Researcher: The target is a Roadblock/LAMTOR2 domain-containing protein from Methanobacterium, possibly just one domain of it: MKPISEQINEVLQQMEYKSDILESYVIRKDGLIMTSSNPHVKNHMIAAMAASLINIGEKTLNDIGKDNLEKVLIKGEKLQIVIMGSSTVALVCAVESTANLGMVFLKMKRAVEKIFQIIKDAYID

The starting design is an 86-residue minibinder: VTPEEVDRIADIAIRDLRAQGLTPERRRFIRRIEKLHTSARTTPEGLQEFADALLVMMILGLVSAPAAREFQEFLEAVERYFRERA

In silico complex, binder last:
């Protein structure tokens, strides 16, 4: 049986395959990094920064309109950072600035679904 | 990874799950940690199952941030252990 961390890593790698997604990370919303598509890259700064942005976004939307955070987008000249929250974790992707964000969002949603299905199959008999 | 490290992490996990509030899900993971404890100390397969249970608890948000930090350090040690044997 393949370790769950490897199964999750493979989901991230499949999400990145032949796409505009350059790197991806699964983080806890409290700032801890869980996995990355490249296991040799442990970017704790990205995890901490993403968790802070999620917290600010959640508070802002709740205070202004009692709304829930779905995504955070940071658009730069060369790169975009897309953060998609789900429960207690978030998926963070670095993408090319020219990326089709609709396709990026779809791939991210599918990856999150696959990750939670892996966990469900492993621990919900 | 030593049996003593497994013992320490199992204790942290059970104590933290109880402290966070005993839902059916947290009770299931307490039982799973208790069930895996002996094999995690003694076999590579048990250690891997134990590590996977810790990771799942972190992803599902069942444990506090301090416990999750302890788990993360332990999981990195487990990863190194298996990498060196590959």
């Amino acid at each position: 049986m393949k370790p769950i961390s490897e199964q999750i890593n493979e989901v991230l790698q499949q999400m990145e395959y032949k796409s505009d997604i350059l790197e991806s990370y699964v983080i806890r919303k409290d700032g801890l990094i869980m996995t990355s598509s490249n296991p040799h890259v442990k970017n704790h700064m990205i995890a901490a920064m993403a968790a802070s942005l999620i917290n600010i976004g959640e508070k802002t939307l709740n205070d202004i309109g009692k709304d829930n955070l779905e995504k955070v987008l940071i658009k730069g000249e060369k790169l975009q950072i897309v953060i998609m929250g789900s429960s207690t974790v978030a998926l963070v992707c670095a993408v090319e600035s020219t990326a089709n964000l609709g396709m990026v969002f779809l791939k991210m949603k599918r990856a999150v679904e696959k990750i939670f299905q892996i966990i469900k199959d492993a621990y919900i008999d | 990874v030593t049996p003593e490290e497994v013992d320490r992490i199992a204790d942290i996990a059970i104590r933290d799950l109880r402290a966070q509030g005993l839902t059916p899900e947290r009770r299931r993971f307490i039982r799973r940690i208790e069930k895996l404890h002996t094999s995690a100390r003694t076999t590579p397969e048990g250690l891997q199952e134990f590590a996977d249970a810790l990771l799942v608890m972190m992803i599902l948000g069942l444990v506090s941030a301090p416990a999750a930090r302890e788990f993360q350090e332990f999981l990195e040690a487990v990863e190194r252990y298996f990498r060196e044997r590959a």

How does it sit?

Modeller: Every structure and effect on binding here is a computational prediction, not a measurement. The binder's third helix lies across the target's P3, I4, S5, M34, F116, I119 and Y123. Its second helix also meets Y123, while its fourth runs past target R28, L32, I33 and K42. This design is our initial reference.

Researcher: After A68E/R69E, does the binder bind the target more or less avidly?

Modeller: Far less avidly, the prediction suggests. In the fourth helix, A68 rests against target R28 and R69 against target L32. The mutant cannot be placed with confidence, so its contacts are unknown. Added negative charge near target D30 might be responsible.

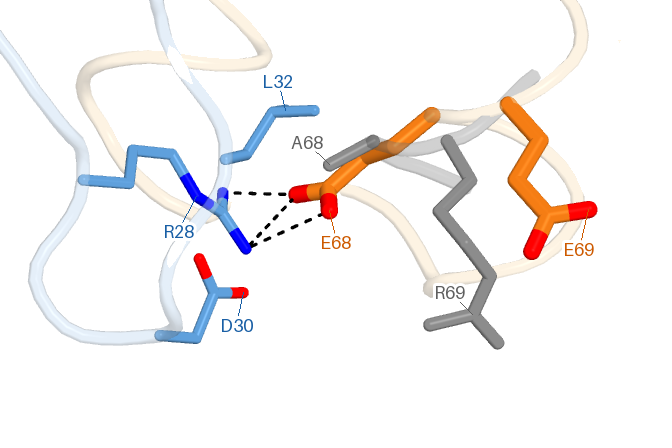
A68E/R69E beside target R28, D30 and L32, with old side chains gray, new ones orange and target residues blue. These views use one predicted model apiece and draw its polar contacts as dashes; a bond that most other predictions lack is treated as absent in the text.

Researcher: Verdict on D52E/M58L?

Modeller: Predicted to be strongly detrimental. In the third helix, E52 keeps the aspartate's contacts with target P3 and I4, including the hydrogen bond to I4's backbone. L58 still holds target R28 but lets go of M34. Such modest changes hardly explain the drop, and neither mutation can be blamed separately.

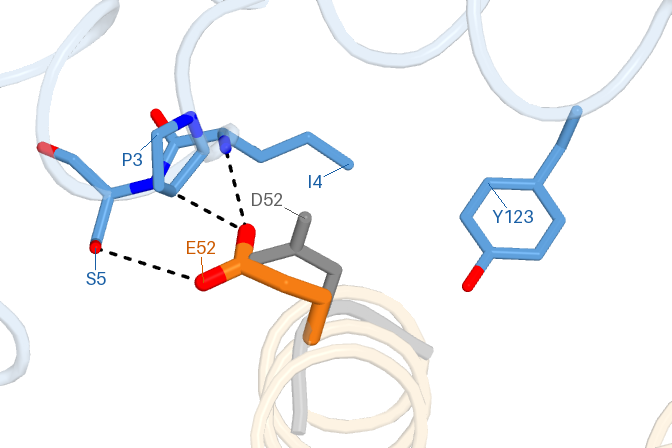
D52E with target P3, I4, S5 and Y123.

Researcher: Tell me whether L55T/A68K leaves binding better or worse than the reference.

Modeller: Much worse, as modelled. L55 covers target I4 and S5, and A68 sits against target R28; the mutant has no reliable pose. Threonine offers less hydrophobic surface and suits helices less, while lysine could repel the arginine. Either might contribute.

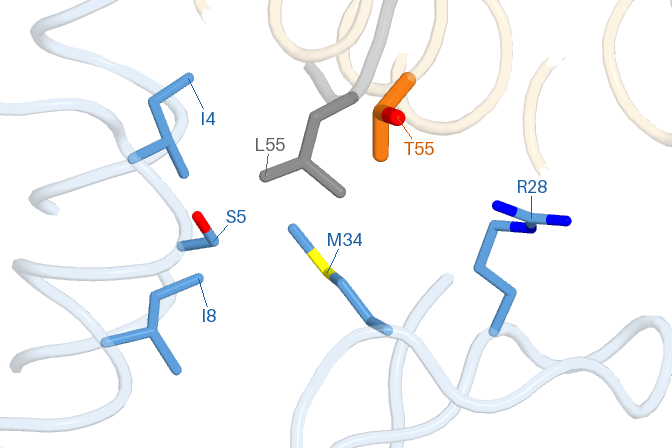
L55T near target I4, S5, I8, R28 and M34.

Researcher: How does A53V/V56A fare against the reference?

Modeller: It is predicted to fare better and becomes the reference. Both third-helix positions still touch target Y123, and A56 keeps I119, although the backbone hydrogen bond from 53 to Y123 goes. Binder R32 gains one to Y123's backbone, Q72 and R83 reach target L32 and H40 respectively, and L55 leaves I4. Redistributing bulk may seat the helix better around the tyrosine.

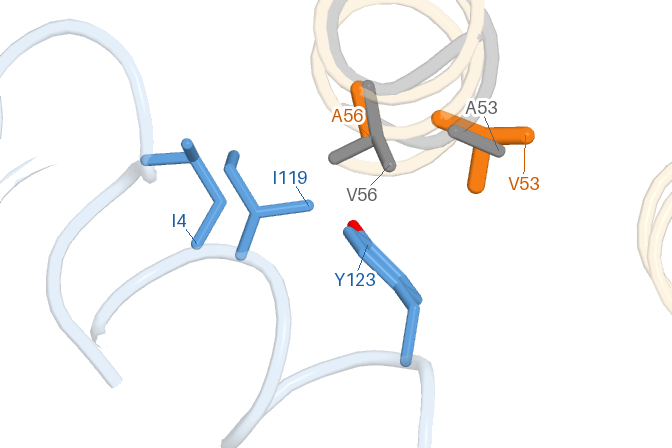
A53V/V56A beside target I4, I119 and Y123.

Researcher: Would A65N/E79R disrupt binding?

Modeller: No, predicted binding looks undisturbed, and the reference stays. In the fourth helix, N65 adds a hydrogen bond to target D30, which alanine only touches. R79 gives up the glutamate's salt bridge to target K42, and binder R83 leaves H40. These changes may cancel, or each may matter little.

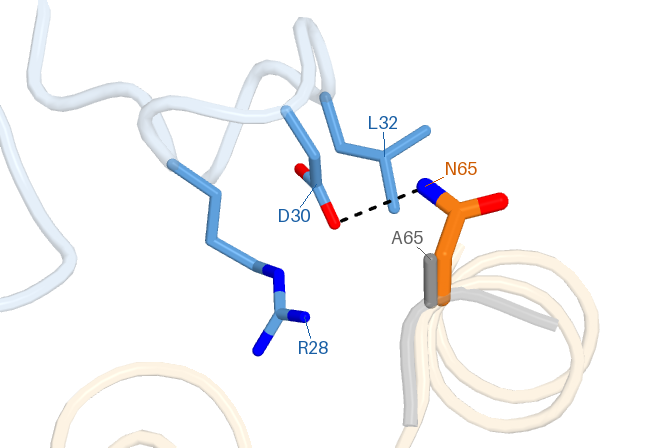
A65N near target R28, D30 and L32.

Researcher: Does R32H/Q72Y damage the interface?

Modeller: No, binding is expected to benefit, and this becomes the reference. H32, in the second helix, preserves arginine's packing and backbone hydrogen bond with target Y123. Y72, in the fourth, lies on target L32 and I33 but drops glutamine's hydrogen bond to I33. Binder L60 gains target F116, while contacts to D30, L32 and H44 from other residues fade. An aromatic ring plausibly suits that hydrophobic patch, but the gain belongs to the pair.

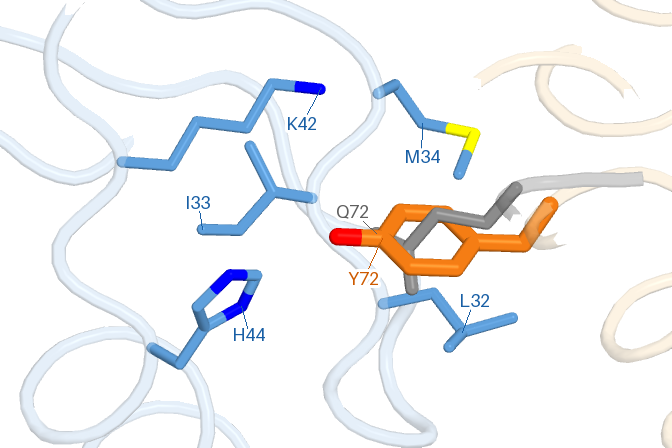
Q72Y with target L32, I33, M34, K42 and H44.

Researcher: After E76G, is binding more or less avid?

Modeller: Apparently neither; the prediction is unchanged, so we keep the reference. By now E76, in the fourth helix, only grazes target K42, and glycine makes no lasting contact. There seems little to lose.

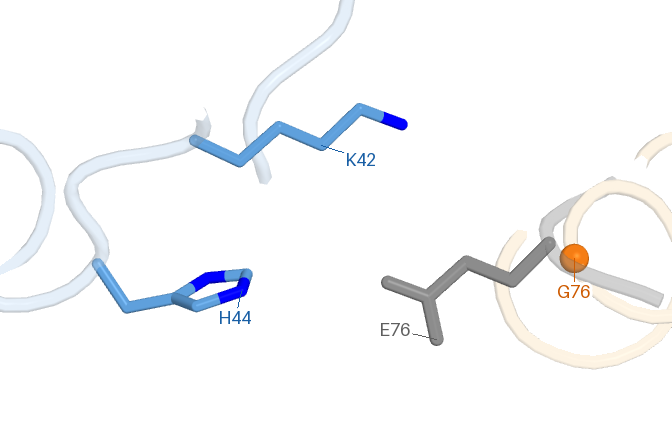
E76G near target K42 and H44.

Researcher: Verdict on L22D?

Modeller: Predicted neutral, and not carried forward. This binder loop position stays clear of the target with either side chain. Binder E25 picks up target I124, without evident benefit.

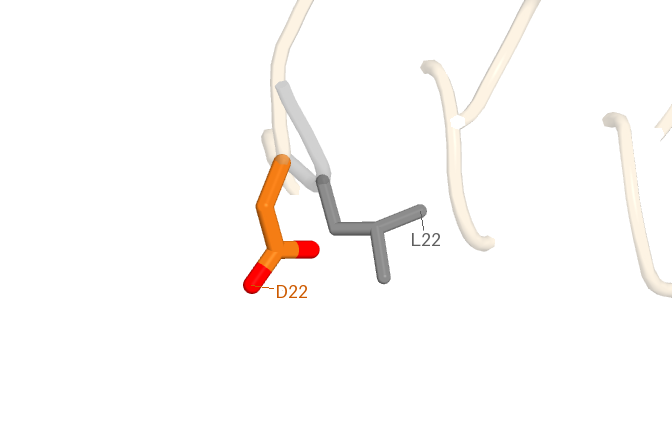
L22D, with no target residue near enough to draw.

Researcher: Is I59F/V63N better or worse than the reference?

Modeller: Worse, by the prediction. I59, in the third helix, nestles among target M34, V89, F116 and I119. Phenylalanine reaches further, to I8, V26, T35 and I115, but loses F116. In the following loop, N63 lacks valine's faint contact with target R28. Binder A56 also leaves I119, and M58 stops packing against R28. The ring may displace its neighbours, though the asparagine could also cost something.

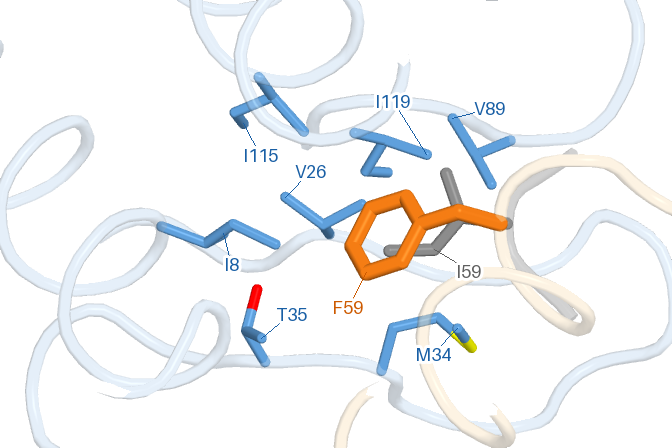
I59F among target I8, V26, M34, T35, V89, I115 and I119.

Researcher: How does L55T/R69M fare?

Modeller: It fares worse in the model. Leucine at 55 covers target S5 and M34, whereas threonine only brushes M34. M69 sits more fully on target L32 than arginine does, and V53 gains a backbone hydrogen bond to Y123, but Y72 leaves I33. Both designs containing L55T lose ground, which suggests leucine's bulk matters, although neither isolates it.

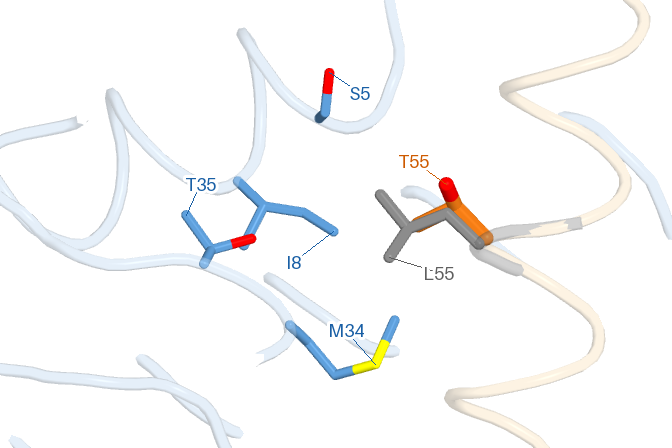
L55T near target S5, I8, M34 and T35.

Researcher: Would R28E/A68L disrupt binding?

Modeller: Yes, predicted binding weakens. The binder's own R28, in the second helix, lies on target I124; glutamate instead sits against D125, where like charges probably repel. L68 still touches the target's R28, while binder Y72 shifts from I33 to M34 and E25 reaches I124. Every enlargement of A68 so far comes in a losing pair, so crowding is also possible.

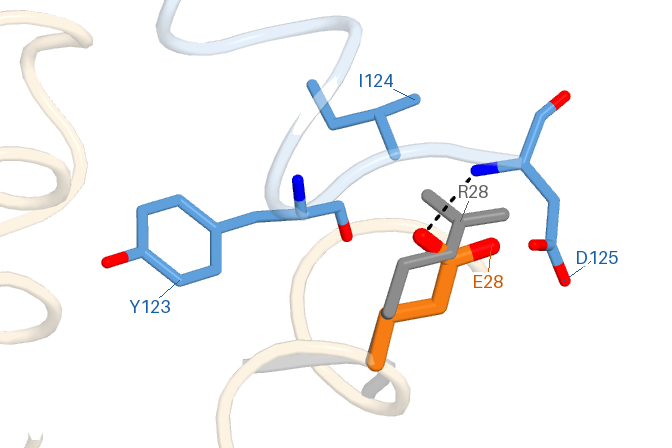
Binder mutation R28E beside target Y123, I124 and D125.

Researcher: Does M58G damage the interface?

Modeller: No, it likely benefits binding in the model, and it becomes the reference. Glycine gives up methionine's packing on target R28 and M34 but keeps the backbone hydrogen bond to R28. Binder V63 now bonds to that arginine through its backbone too, Q48 hydrogen-bonds to S5, and A65 touches D30, though Y72 leaves I33. Removing the side chain may let the end of the third helix settle closer. It also suggests that losing M34 is not by itself what hurts D52E/M58L.

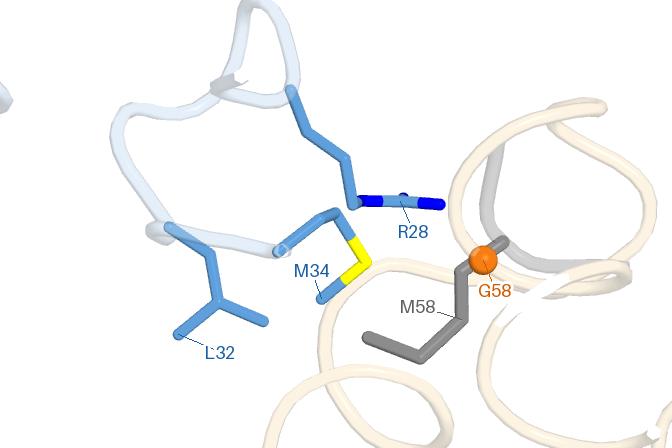
M58G with target R28, L32 and M34.

Researcher: After E34R, does it bind more or less avidly?

Modeller: Neither, it seems; computed binding holds level and the reference stays. This second-helix position has no lasting target contact with either charge. Binder E76 stops packing against target K42 at no apparent cost.

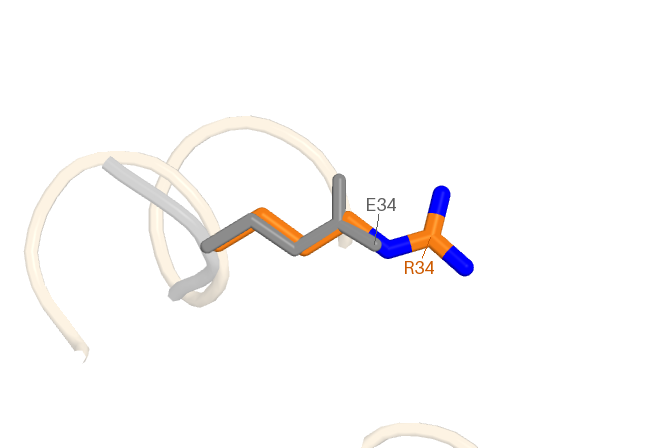
E34R, with no target residue within drawing range.

Researcher: Verdict on H37Q/Y72Q?

Modeller: Neutral in the prediction, so it is not kept. Position 37, in the second helix, stays off the target. Y72 now touches target L32 and H44 and hydrogen-bonds to H44; glutamine trades that for a bond to I33's backbone. Binder E76 also loses its salt bridge to K42. The two arrangements at 72 appear comparable.

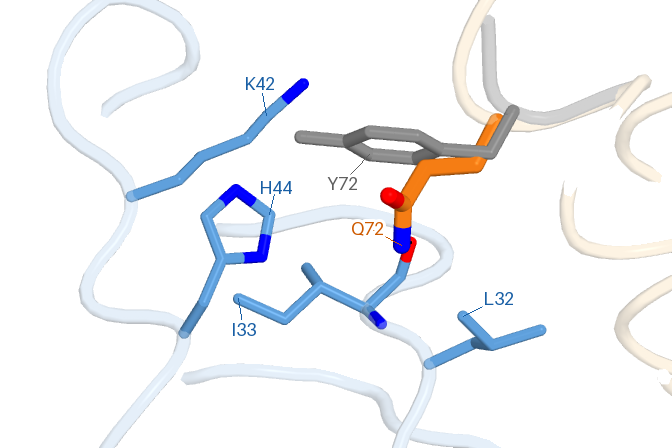
Y72Q near target L32, I33, K42 and H44.

Researcher: Tell me whether T38E/Y72Q is better or worse than the reference.

Modeller: Neither; predicted binding is about equal, and the reference stands. Second-helix position 38 is away from the interface before and after. Q72 again swaps target L32 and H44 for the I33 backbone, and E76 stops packing on K42. Tyrosine thus looks dispensable in this background, a caution against crediting it alone for the R32H/Q72Y gain.

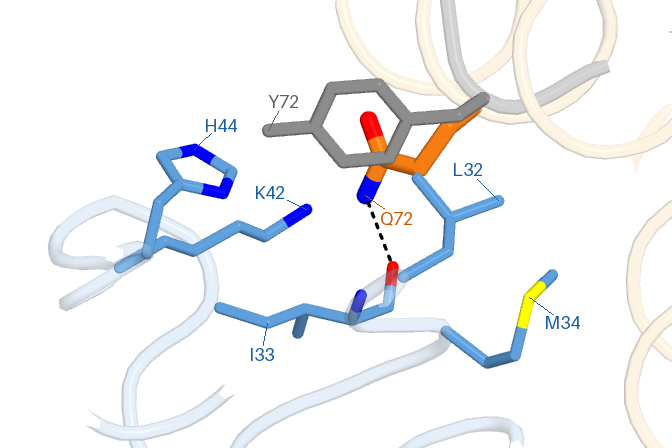
Y72Q with target L32, I33, M34, K42 and H44.

Researcher: How does P44D fare?

Modeller: About equally, as computed, and it is not adopted. Neither proline nor aspartate at this early position in the third helix engages the target, which probably explains the indifference.

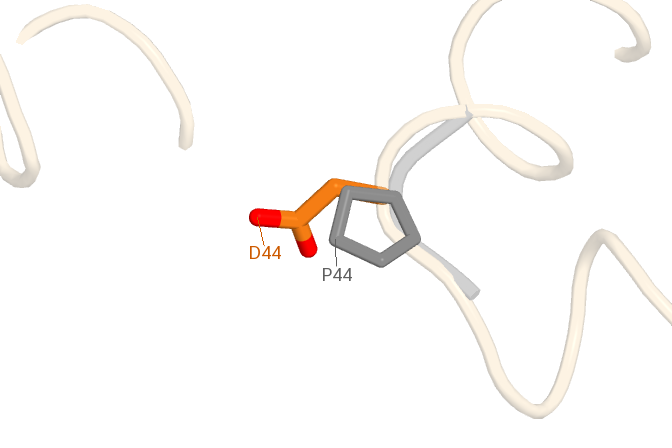
P44D, with no target residue close enough to show.

Researcher: Which design is best overall?

Modeller: The one carrying R32H/A53V/V56A/M58G/Q72Y. It is predicted to bind far better than the start, with a confidently modelled interface.

Its sequence is: VTPEEVDRIADIAIRDLRAQGLTPERRRFIRHIEKLHTSARTTPEGLQEFADVLLAMGILGLVSAPAAREFYEFLEAVERYFRERA

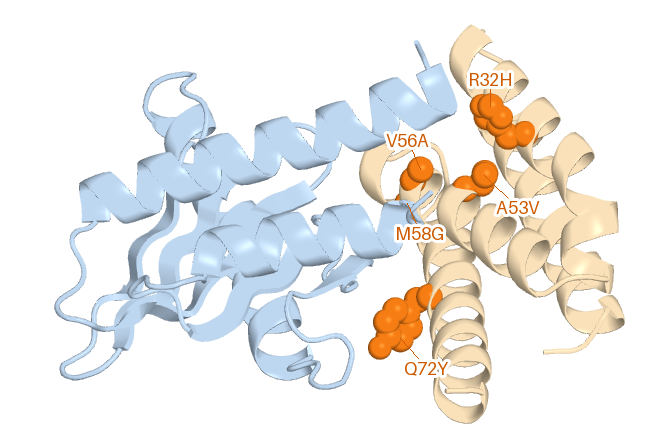
The final complex, with the target pale blue, the binder pale orange and side chains that differ from the start as orange spheres.

Researcher: What does this target want from a binder?

Modeller: The predictions favor a closely fitted hydrophobic third helix. Binder L55, I59 and L60 cover the patch formed by target M34, V89, F116 and I119, while V53 and a small A56 join F29 and H32 around target Y123. Polar Q48 and D52 hydrogen-bond at target I4 and S5. Glycine is favored at 58, where its backbone and that of V63 hold target R28. Position 72 accepts tyrosine or glutamine, the salt bridges to target K42 look optional, and positions 22, 34, 37, 38 and 44 tolerate the substitutions tried.

The warnings are less certain because they all come from paired mutations. The predictions favor avoiding threonine at 55, an aromatic ring at 59, large or charged side chains at 68, the D52E/M58L combination, and negative charge at binder position 28 beside target D125.